# Reworking a Minibinder for the STAS Domain-Containing Protein of Leptospira

The target is a STAS domain-containing protein from Leptospira, and the binder is a small designed protein.

Target sequence: MSKFKIDGKSAKVTIDTVVIDGYDKIFDEVTQSASKGTVLDVEFLLEEVKKITSSGIAKLLTVKNRMDHYGVKMKIKNLSPDLLEVLKKFKVDDKLGL

Starting binder, the first baseline: MTEKEIKFIYLFRIYEGLVDMEIKEGKEDKKQFFRLYDRVKELFLEVEELSLEEIIERGREIAREEFGEEGEEIVDRVVKELQ

Structure prediction before any mutation:
Amino acid sequence: MSKFKIDGKSAKVTIDTVVIDGYDKIFDEVTQSASKGTVLDVEFLLEEVKKITSSGIAKLLTVKNRMDHYGVKMKIKNLSPDLLEVLKKFKVDDKLGL
Amino acid sequence: MTEKEIKFIYLFRIYEGLVDMEIKEGKEDKKQFFRLYDRVKELFLEVEELSLEEIIERGREIAREEFGEEGEEIVDRVVKELQ
């Protein structure tokens, strides 16, 4: 299960699934915290992730848009080169701040 | 680049454009952050069965229902930028 840890106004979200398929409740929880001003920056840690589905990409795009709206800095970290190439192929890397 | 990959590029750009518009018009629902995705989810699931033209038209229809003519304009602009 993905983990959401807050230290002050900073959050670290460890995605502990091999595939991001858009059904992980963590995205709602993180976005909710950002909307309330609980966090001012969020790091998504993807070292365990090997694949991301189209629904997963769409959910990340939504989260990024929300974070931008709330003024919350969002970073995606530990993204494998292979996964980055997938995001570039679908031309969503720029939208995700990569 | 395959036809499937091109269709997904259009879908992602259309979707991102609509999410951006939802925010700009003050229409976000903080109890349903992914409501707009639920409106377009079938297009993502049906991408192989739909032509690019059908994807664009379905996107325009959803955009009009959600945002009126301004929504359609977003889809048309996104499509033009990709062509």
């Amino acid at each position: 299960m993905s983990k959401f840890k807050i230290d002050g106004k900073s959050a670290k979200v460890t995605i502990d699934t091999v595939v991001i398929d858009g059904y992980d409740k963590i995205f709602d929880e993180v976005t909710q915290s950002a909307s309330k001003g609980t966090v001012l920056d969020v790091e998504f840690l993807l070292e365990e992730v090997k694949k991301i589905t189209s629904s997963g990409i769409a959910k990340l795009l939504t989260v990024k848009n929300r974070m931008d709206h709330y003024g919350v800095k969002m970073k995606i970290k530990n993204l494998s080169p292979d996964l980055l190439e997938v995001l570039k192929k679908f031309k969503v890397d720029d939208k995700l701040g990569l | 680049m395959t036809e499937k990959e091109i269709k997904f590029i259009y879908l992602f750009r259309i979707y991102e454009g609509l999410v951006d518009m939802e925010i700009k018009e003050g229409k976000e629902d903080k109890k349903q952050f992914f409501r707009l995705y639920d409106r377009v989810k079938e297009l993502f699931l049906e991408v192989e069965e739909l032509s690019l033209e059908e994807i664009i038209e379905r996107g325009r229809e959803i955009a009009r229902e959600e945002f009126g003519e301004e929504g359609e304009e977003i889809v048309d602009r996104v499509v033009k930028e990709l062509q």

Every structure and every change in affinity described here was computed, not measured, and any of it could be mistaken.

## F8E, F12H and Y15D

This variant made three substitutions along helix 1 of the binder, and predicted affinity fell sharply. The baseline was kept. F8 had packed against the target's S54 and F90, while F12 sat deeper among S54, I57, L61, F90 and V92. Y15 lay on A58 and hydrogen-bonded to T62. The model found no trustworthy pose for the variant, so its new contacts can't be read. A likely reason is that acidic and polar side chains are poor company for a patch this greasy.

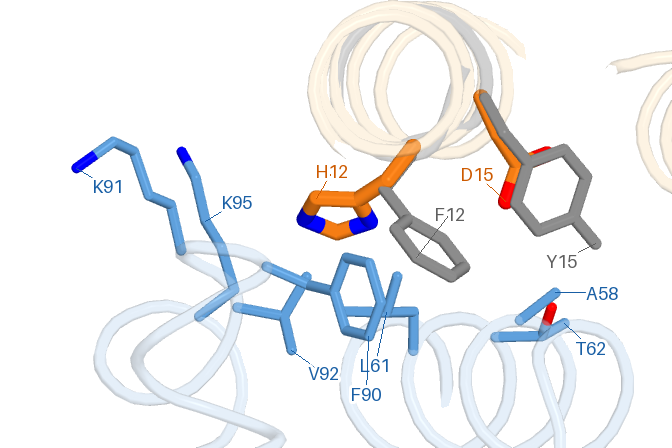
Close-up of F12H and Y15D, with the variant laid onto the earlier design's pose, near the target's A58, L61, T62, F90 and V92; the old side chains are gray, the new ones orange and the target's residues blue. Dashes in these pictures mark polar contacts in a single prediction; the text follows the consensus of the predictions, so the two can differ.

## E22L, F33Q and R64K

The next variant changed E22 late in helix 1, F33 in the following loop and R64 in helix 3. It too was expected to reduce affinity greatly, and the baseline did not change. In the baseline, E22 formed a salt bridge with the target's R66. F33 packed on T31 and Q32, and its backbone hydrogen-bonded to R66. R64 had no steady contact with the target. The variant's placement was too uncertain to interpret, but leucine cannot pair with the positive charge of R66, which may have contributed.

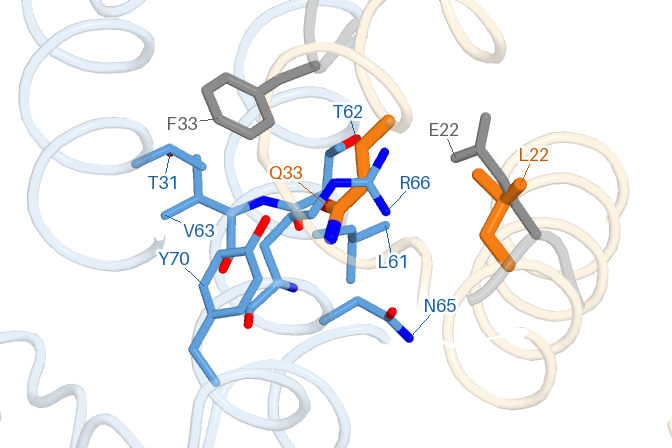
Close-up of E22L and F33Q, with the variant laid onto the earlier design's pose, near the target's T31, T62, V63, R66 and Y70.

## R13D, K30I and Y37E

Here the substitutions fell in helix 1, the loop and helix 2. Predicted affinity dropped heavily, leaving the baseline in place. The R13 side chain had hydrogen-bonded to the backbone of the target's K91 and packed on K95, despite the like charge there. K30 used its own backbone to hydrogen-bond to Q32 and rested on S35. Y37 covered S55, A58 and K59. No reliable pose emerged. Y37E may have hurt by replacing a broad aromatic ring with a charged side chain beside A58, though the three changes can't be separated.

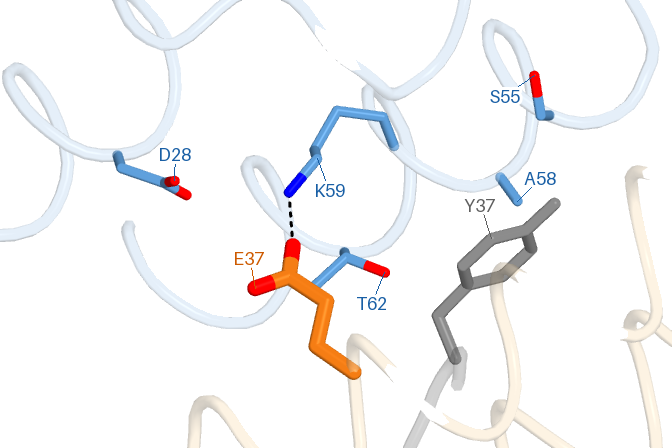
Close-up of Y37E near the target's D28, S55, A58, K59 and T62.

## V19L, E22T and F44N

Two of these substitutions were in helix 1 and the third was in helix 2. The result was a large predicted loss, so the baseline carried on. This time the pose was readable. L19 still packed on the target's N65 but no longer on T62. T22 kept a hydrogen bond to R66 in place of E22's salt bridge. N44 hydrogen-bonded to S54, where F44 had made only marginal contact with S54 and A58. Elsewhere, D20 gained a hydrogen bond to N65, while F33 moved from T31 and Q32 to T62 and F34 lost F27. Threonine's lack of charge opposite R66 probably counted against the variant.

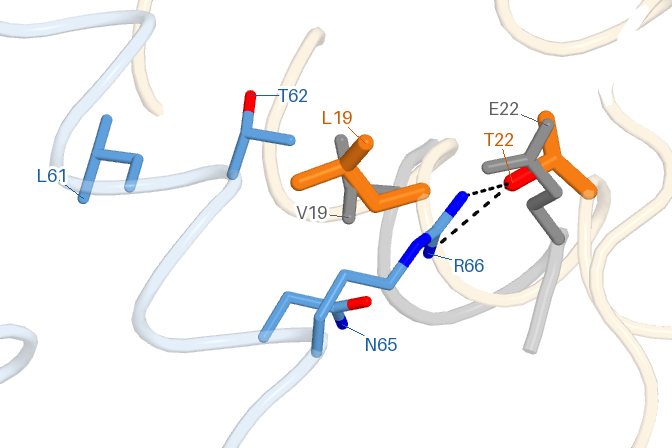
Close-up of V19L and E22T near the target's L61, T62, N65 and R66.

## F8Y, E22R and I23A

All three changes lay on helix 1. The variant was expected to reduce affinity by a wide margin, and it was not carried forward. F8 had packed on the target's S54 and F90, E22 had paired with R66, and I23 had rested on R66 and H69. The model could not place the variant with confidence. E22R is the most suspect change on simple chemistry, since it sets a positive charge near the positive R66, but F8Y and I23A came with it.

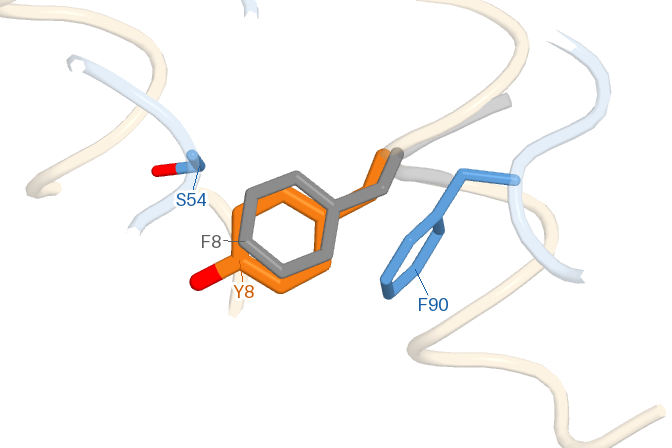
Close-up of F8Y, with the variant laid onto the earlier design's pose, near the target's S54 and F90.

## E16D, D20Y and I23H

Helix 1 was altered again, and predicted affinity again fell far below the baseline, which remained. E16 had both packed on the target's K95 and formed a salt bridge with it. D20 sat at the margin of N65, and I23 packed on R66 and H69. The variant gave no dependable pose. D16 keeps the negative charge, so charge alone does not explain the loss. The much larger tyrosine at position 20 may have been hard to fit.

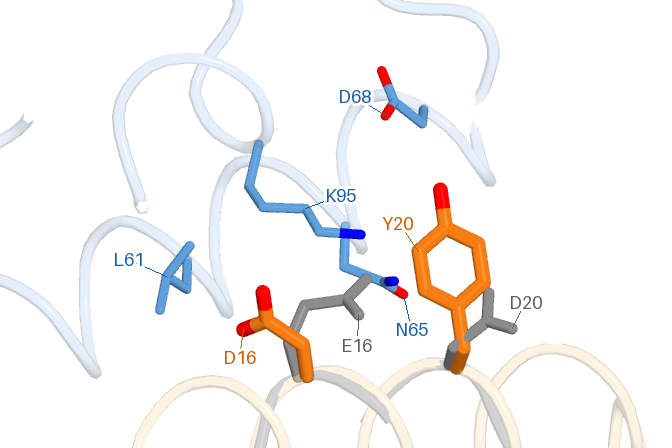
Close-up of E16D and D20Y, with the variant laid onto the earlier design's pose, near the target's L61, N65, D68 and K95.

## F8W, F12W and E16R

This variant enlarged two aromatic side chains and reversed a charge, all on helix 1. A steep predicted loss followed, and the baseline stood. F8 and F12 had shared the target's S54 and F90, with F12 also reaching I57, L61 and V92. E16 had paired with K95. Where the new side chains would settle remained unclear. Arginine at position 16 would face K95 with a like charge, a plausible cause of trouble, although the two tryptophans could also have contributed.

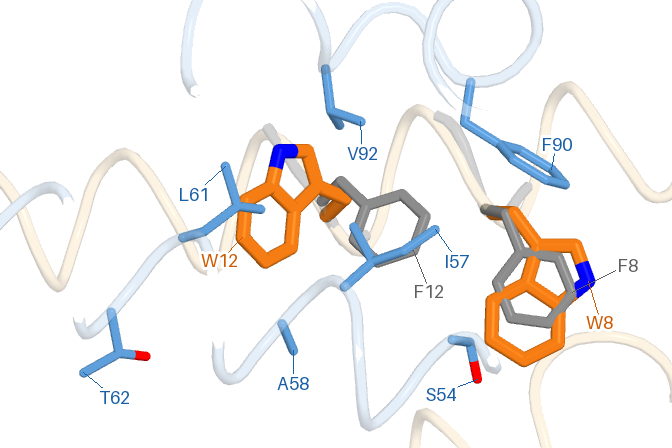
Close-up of F8W and F12W, with the variant laid onto the earlier design's pose, near the target's S54, I57, L61, F90 and V92.

## F12L, F33M and F44V

One substitution was made in each of helix 1, the loop and helix 2. Predicted affinity was much lower, so nothing was carried forward. L12 held the target's I57 and F90 and gained A58, but lost S54, L61 and V92. M33 stayed on T31 and kept its backbone hydrogen bond to R66, but gave up Q32. V44 packed on S55. R13 came away from K95, and E28 lost both its salt bridge with R66 and its hydrogen bond to Y70. Leucine is smaller than phenylalanine and has no ring, which may be why it covered less of the greasy patch.

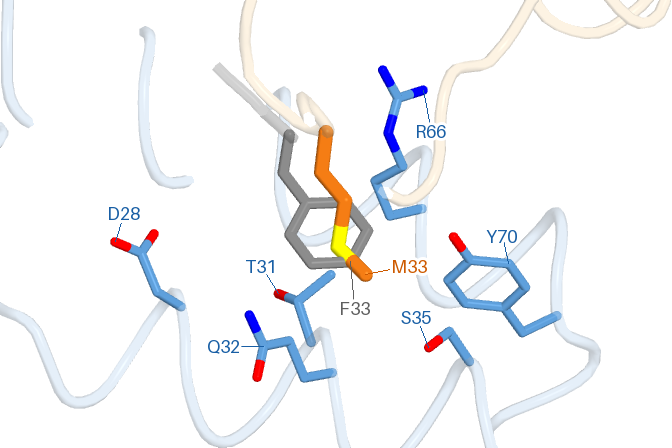
Close-up of F33M near the target's D28, T31, Q32, S35, R66 and Y70.

## D20N, I23H and F33S

With two changes on helix 1 and one in the loop, this variant was also predicted to bind far more weakly. The baseline was unchanged. D20 had touched the target's N65 only lightly, I23 had packed on R66 and H69, and F33 had covered T31 and Q32 while its backbone hydrogen-bonded to R66. The model offered no firm pose. I23H swaps a greasy side chain for a polar one and may have weakened the packing there, but the other two changes prevent a clear verdict.

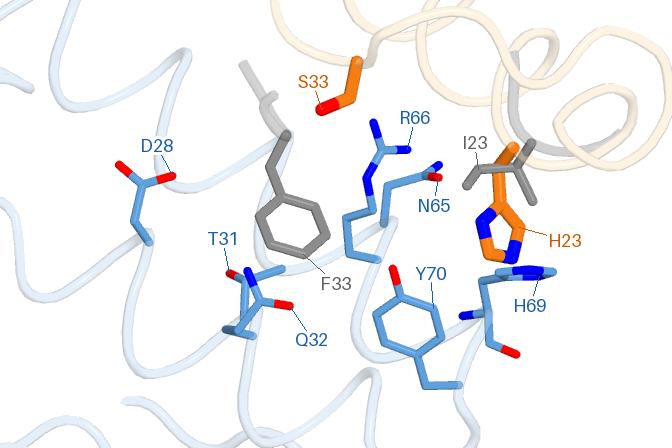
Close-up of I23H and F33S, with the variant laid onto the earlier design's pose, near the target's T31, Q32, R66, H69 and Y70.

## Y15F, V19L and I23L

These substitutions on helix 1 were all greasy and modest in size, yet the variant was expected to reduce affinity greatly. It was set aside. Y15 had packed on the target's A58 and hydrogen-bonded to T62, V19 had packed on T62 and N65, and I23 on R66 and H69. No convincing pose was found. Phenylalanine keeps tyrosine's ring but lacks its hydroxyl, so losing the bond to T62 may be part of the explanation.

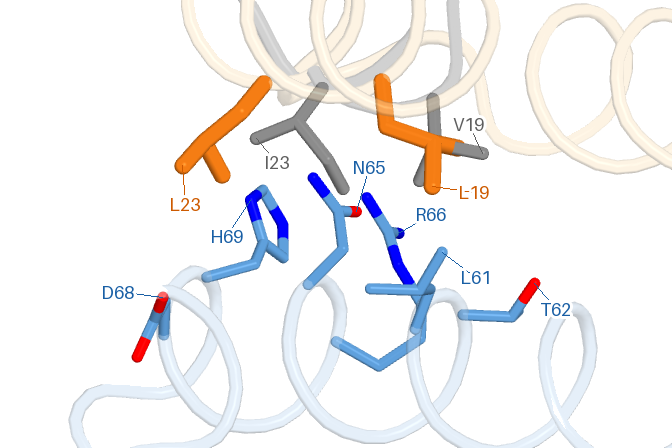
Close-up of V19L and I23L near the target's L61, T62, N65, R66 and H69.

## F8M, E28D and F33P

This variant changed helix 1 once and the loop twice. Predicted affinity was essentially level with the baseline, which was retained. M8 held the same target residues as F8, S54 and F90. D28 packed on R66 but lost E28's salt bridge with it and its contacts with Y70. P33 gave up T31 and Q32, yet its backbone still hydrogen-bonded to R66. I23 also gained N65. Methionine is greasy like phenylalanine, which probably helped it fill the same role.

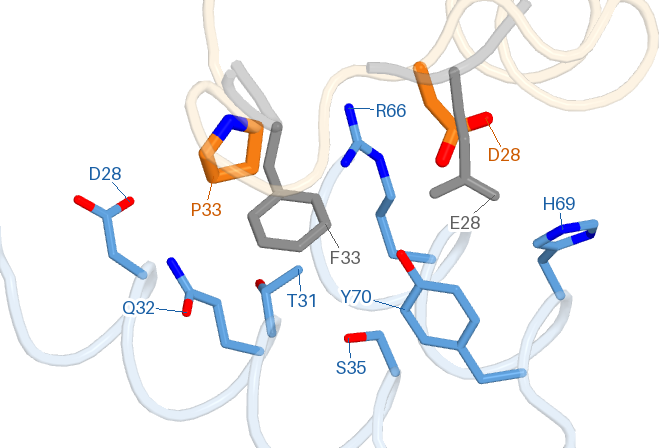
Close-up of E28D and F33P near the target's T31, Q32, S35, R66, H69 and Y70.

## R13K, V19L and I23V

Three conservative substitutions on helix 1 made up this variant. Predicted affinity rose, and it became the new baseline. The K13 side chain kept the hydrogen bond to the backbone of the target's K91 and packed on K91 instead of K95. L19 held T62 and N65 and added L61, while V23 kept H69 but not R66. E16 traded its salt bridge with K95 for packing on L61, and D20 gained a salt bridge with K95 and a hydrogen bond to N65. E28 lost its bonds to R66 and Y70. Leucine's extra greasy reach toward L61 may have helped, but V19L had also appeared in two much weaker variants, so it can't be credited alone.

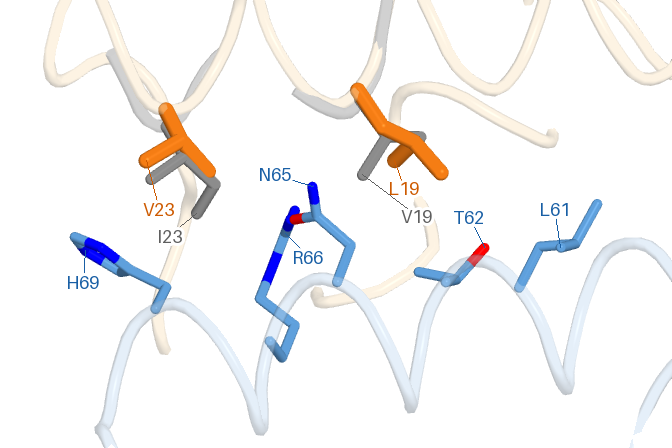
Close-up of V19L and I23V near the target's L61, T62, N65, R66 and H69.

## Y15L, F33M and K41E

Built on the new baseline, this variant changed helix 1, the loop and helix 2. It was predicted to be far weaker and was dropped. L15 still packed on the target's A58 but lost the hydrogen bond to T62. M33 kept only its packing on R66, losing T31, Q32 and the backbone hydrogen bond. Position 41 had no steady contact before or after. E16 and L19 both came away from L61, and E28 lost its hydrogen bond to H69. Leucine has no hydroxyl to replace tyrosine's, a likely part of the loss.

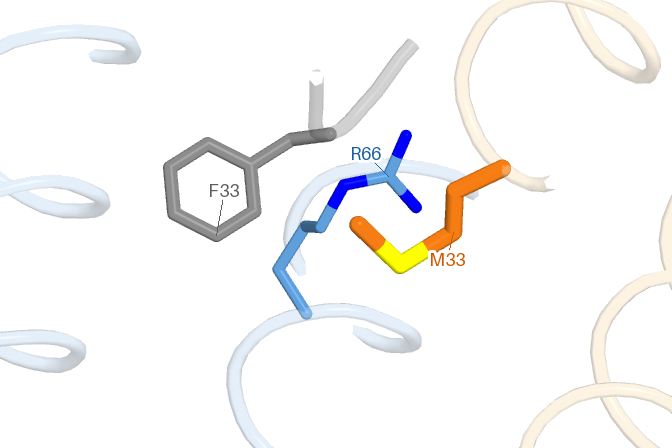
Close-up of F33M near the target's R66, with the old binder laid onto the new pose.

## F8L, G17A and F33P

This variant paired two helix 1 substitutions with one in the loop. It was expected to enhance affinity, and it replaced the baseline. L8 kept the packing on the target's S54 and F90. P33 held T31 and R66, along with the backbone hydrogen bond to R66, and released only Q32. K30 gained S35, F34 gained T31, and the Y37 side chain picked up a hydrogen bond to the backbone of G22 while leaving S55. Position 17 had no steady contact in either design. Alanine generally suits a helix better than glycine, so G17A may have helped indirectly, but its share is unknown.

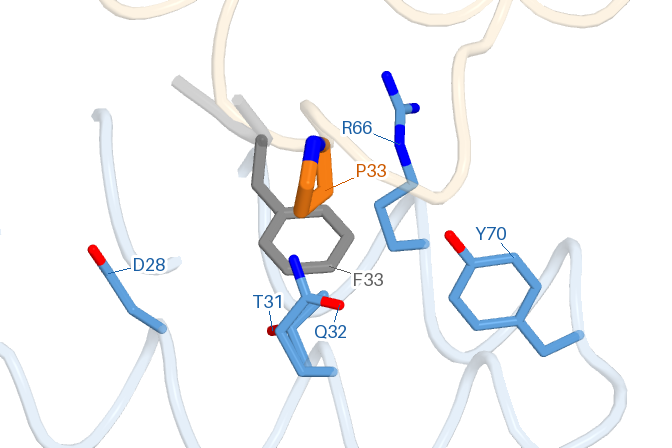
Close-up of F33P near the target's D28, T31, Q32, R66 and Y70.

## D20E, E22A and E28A

Three acidic positions were changed here, two on helix 1 and one in the loop. Predicted affinity fell a long way, and the baseline held. E20 preserved the salt bridge with the target's K95. A22 made no steady contact, so the salt bridge with R66 was gone. A28 only grazed H69, which E28 had packed on and hydrogen-bonded to. F34 lost T31 and V63, and Y37 lost its bond to the G22 backbone. Removing the negative charge opposite R66 is a reasonable suspect.

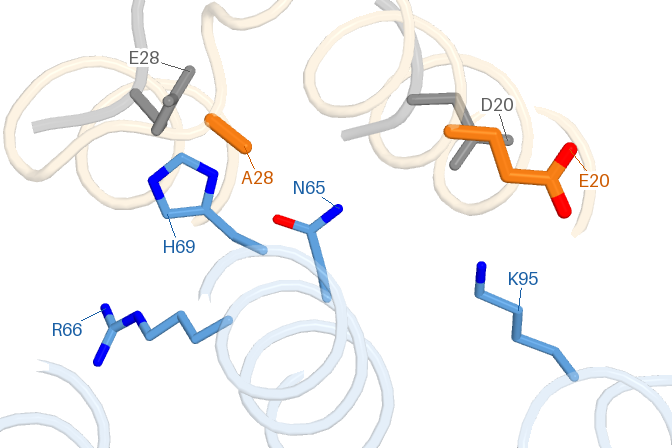
Close-up of D20E and E28A near the target's N65, R66, H69 and K95.

## E28T, K30M and F34K

All three substitutions were in the loop, and together they were predicted to cost a great deal of affinity. The baseline stayed. T28 packed on the target's H69 without the hydrogen bond. M30 kept Y70 but lost S35. F34 had nestled among F27, D28, T31, K59, T62 and V63, whereas K34 kept only D28, through a salt bridge. Y15 gained L61, P33 lost T31, and Y37 lost its bond to the G22 backbone. One new charge pair probably did not repay the loss of so much greasy packing.

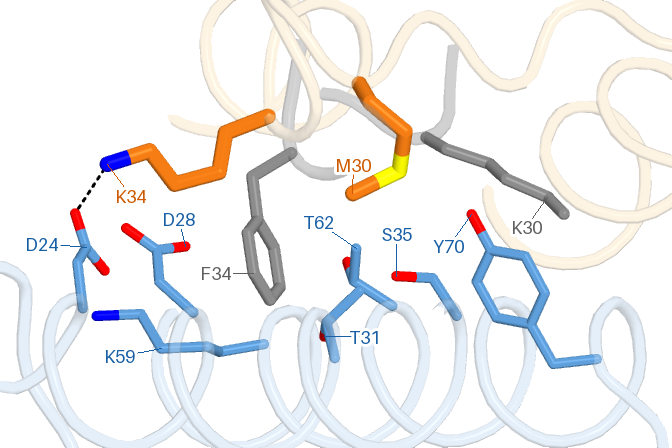
Close-up of K30M and F34K near the target's D28, T31, S35, K59, T62 and Y70.

## I9D, L19H and L45Y

This variant altered two helix 1 positions and one in helix 2. It showed a large predicted drop and was not adopted. I9 had packed on the target's F90 and K91, and L19 on L61, T62 and N65. L45 had been peripheral, near Y23 and S55. The model reached no settled pose. Aspartate is a poor substitute for isoleucine against the ring of F90, which may explain some of the damage.

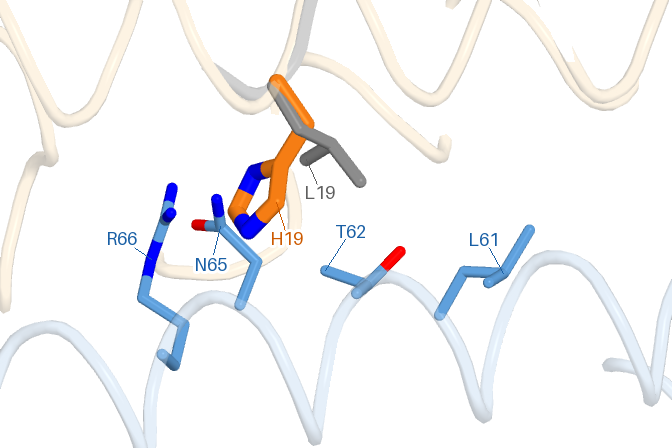
Close-up of L19H, with the variant laid onto the earlier design's pose, near the target's L61, T62, N65 and R66.

## Y15L, L19E and Y37N

Two substitutions on helix 1 and one on helix 2 again lowered predicted affinity severely, and the baseline was untouched. Y15 had supplied the hydrogen bond to the target's T62 and packing on A58. L19 had covered L61, T62 and N65. Y37 had packed on G22, A58 and K59, with its side chain bonded to the G22 backbone. The variant's pose was not credible enough to compare. A charged glutamate beside greasy L61 is one probable problem among three changes.

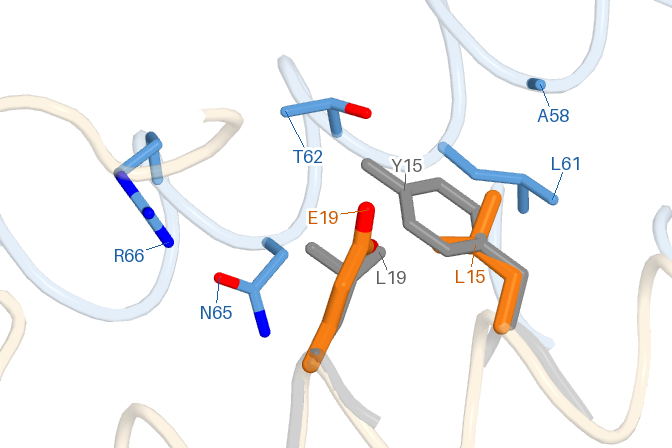
Close-up of Y15L and L19E, with the variant laid onto the earlier design's pose, near the target's A58, L61, T62, N65 and R66.

## E16M, E28P and Y37L

Substitutions in helix 1, the loop and helix 2 left predicted affinity about where it was, so the baseline was kept. M16 packed on the target's L61 and K95 just as E16 had. P28 rested on R66 and H69 but lost the hydrogen bond to H69. L37 kept A58 and K59 while giving up G22 entirely. K30's backbone regained a hydrogen bond to Q32, but L8 left S54 and D20 lost its salt bridge with K95. The greasy replacements kept much of the packing, which may have offset the lost polar contacts.

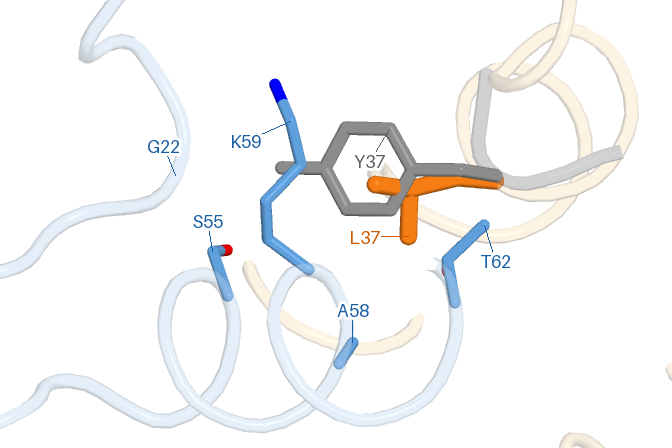
Close-up of Y37L near the target's G22, S55, A58, K59 and T62.

## The design that came out ahead

The overall best was the variant that introduced F8L, G17A and F33P on top of R13K, V19L and I23V. Its predicted affinity was better than the starting design's, with a confidently modelled interface.

Final binder: MTEKEIKLIYLFKIYEALLDMEVKEGKEDKKQPFRLYDRVKELFLEVEELSLEEIIERGREIAREEFGEEGEEIVDRVVKELQ

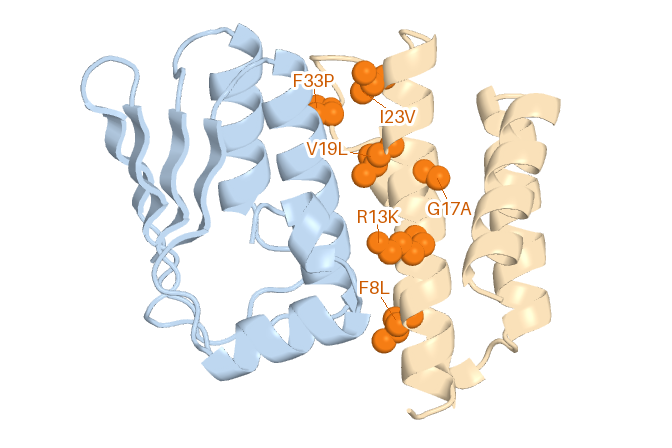
The whole final complex, with the target in pale blue, the binder in pale orange and the side chains that differ from the start shown as orange spheres.

## What this target wants from a binder

The predictions favor a greasy face on helix 1, set against the target's S54, I57, L61, F90 and V92. Position 8 accepted leucine or methionine in variants that held up, while those with glutamate, tyrosine or tryptophan there fell. Phenylalanine at 12 looks best left alone, since histidine, tryptophan and leucine all appeared in losing variants. Position 9 also seems to call for a greasy side chain. Leucine at 19 belongs to the best design, but its value depended on its companions.

Around that face, polar groups need to match their partners. Y15 offers both a ring for A58 and a hydroxyl for T62, and every variant that changed it lost heavily. An acid at 22 suits R66, and no replacement there did well. A positive side chain at 13 can reach the K91 backbone. At 16, packing on L61 and K95 may matter more than charge, since methionine was tolerated, but arginine is a risk beside K95.

In the loop, F34 fills a pocket that lysine did not. Position 33 can be proline, provided its backbone still meets R66, and position 28 is fairly forgiving. On helix 2, position 37 wants a side chain large and greasy enough to cover A58 and K59, and leucine served about as well as tyrosine.

What to avoid is charge against the greasy patch, positive groups facing R66 or K95, and the loss of Y15's hydroxyl. Because substitutions were always made in groups, these are leanings for single positions, not proofs.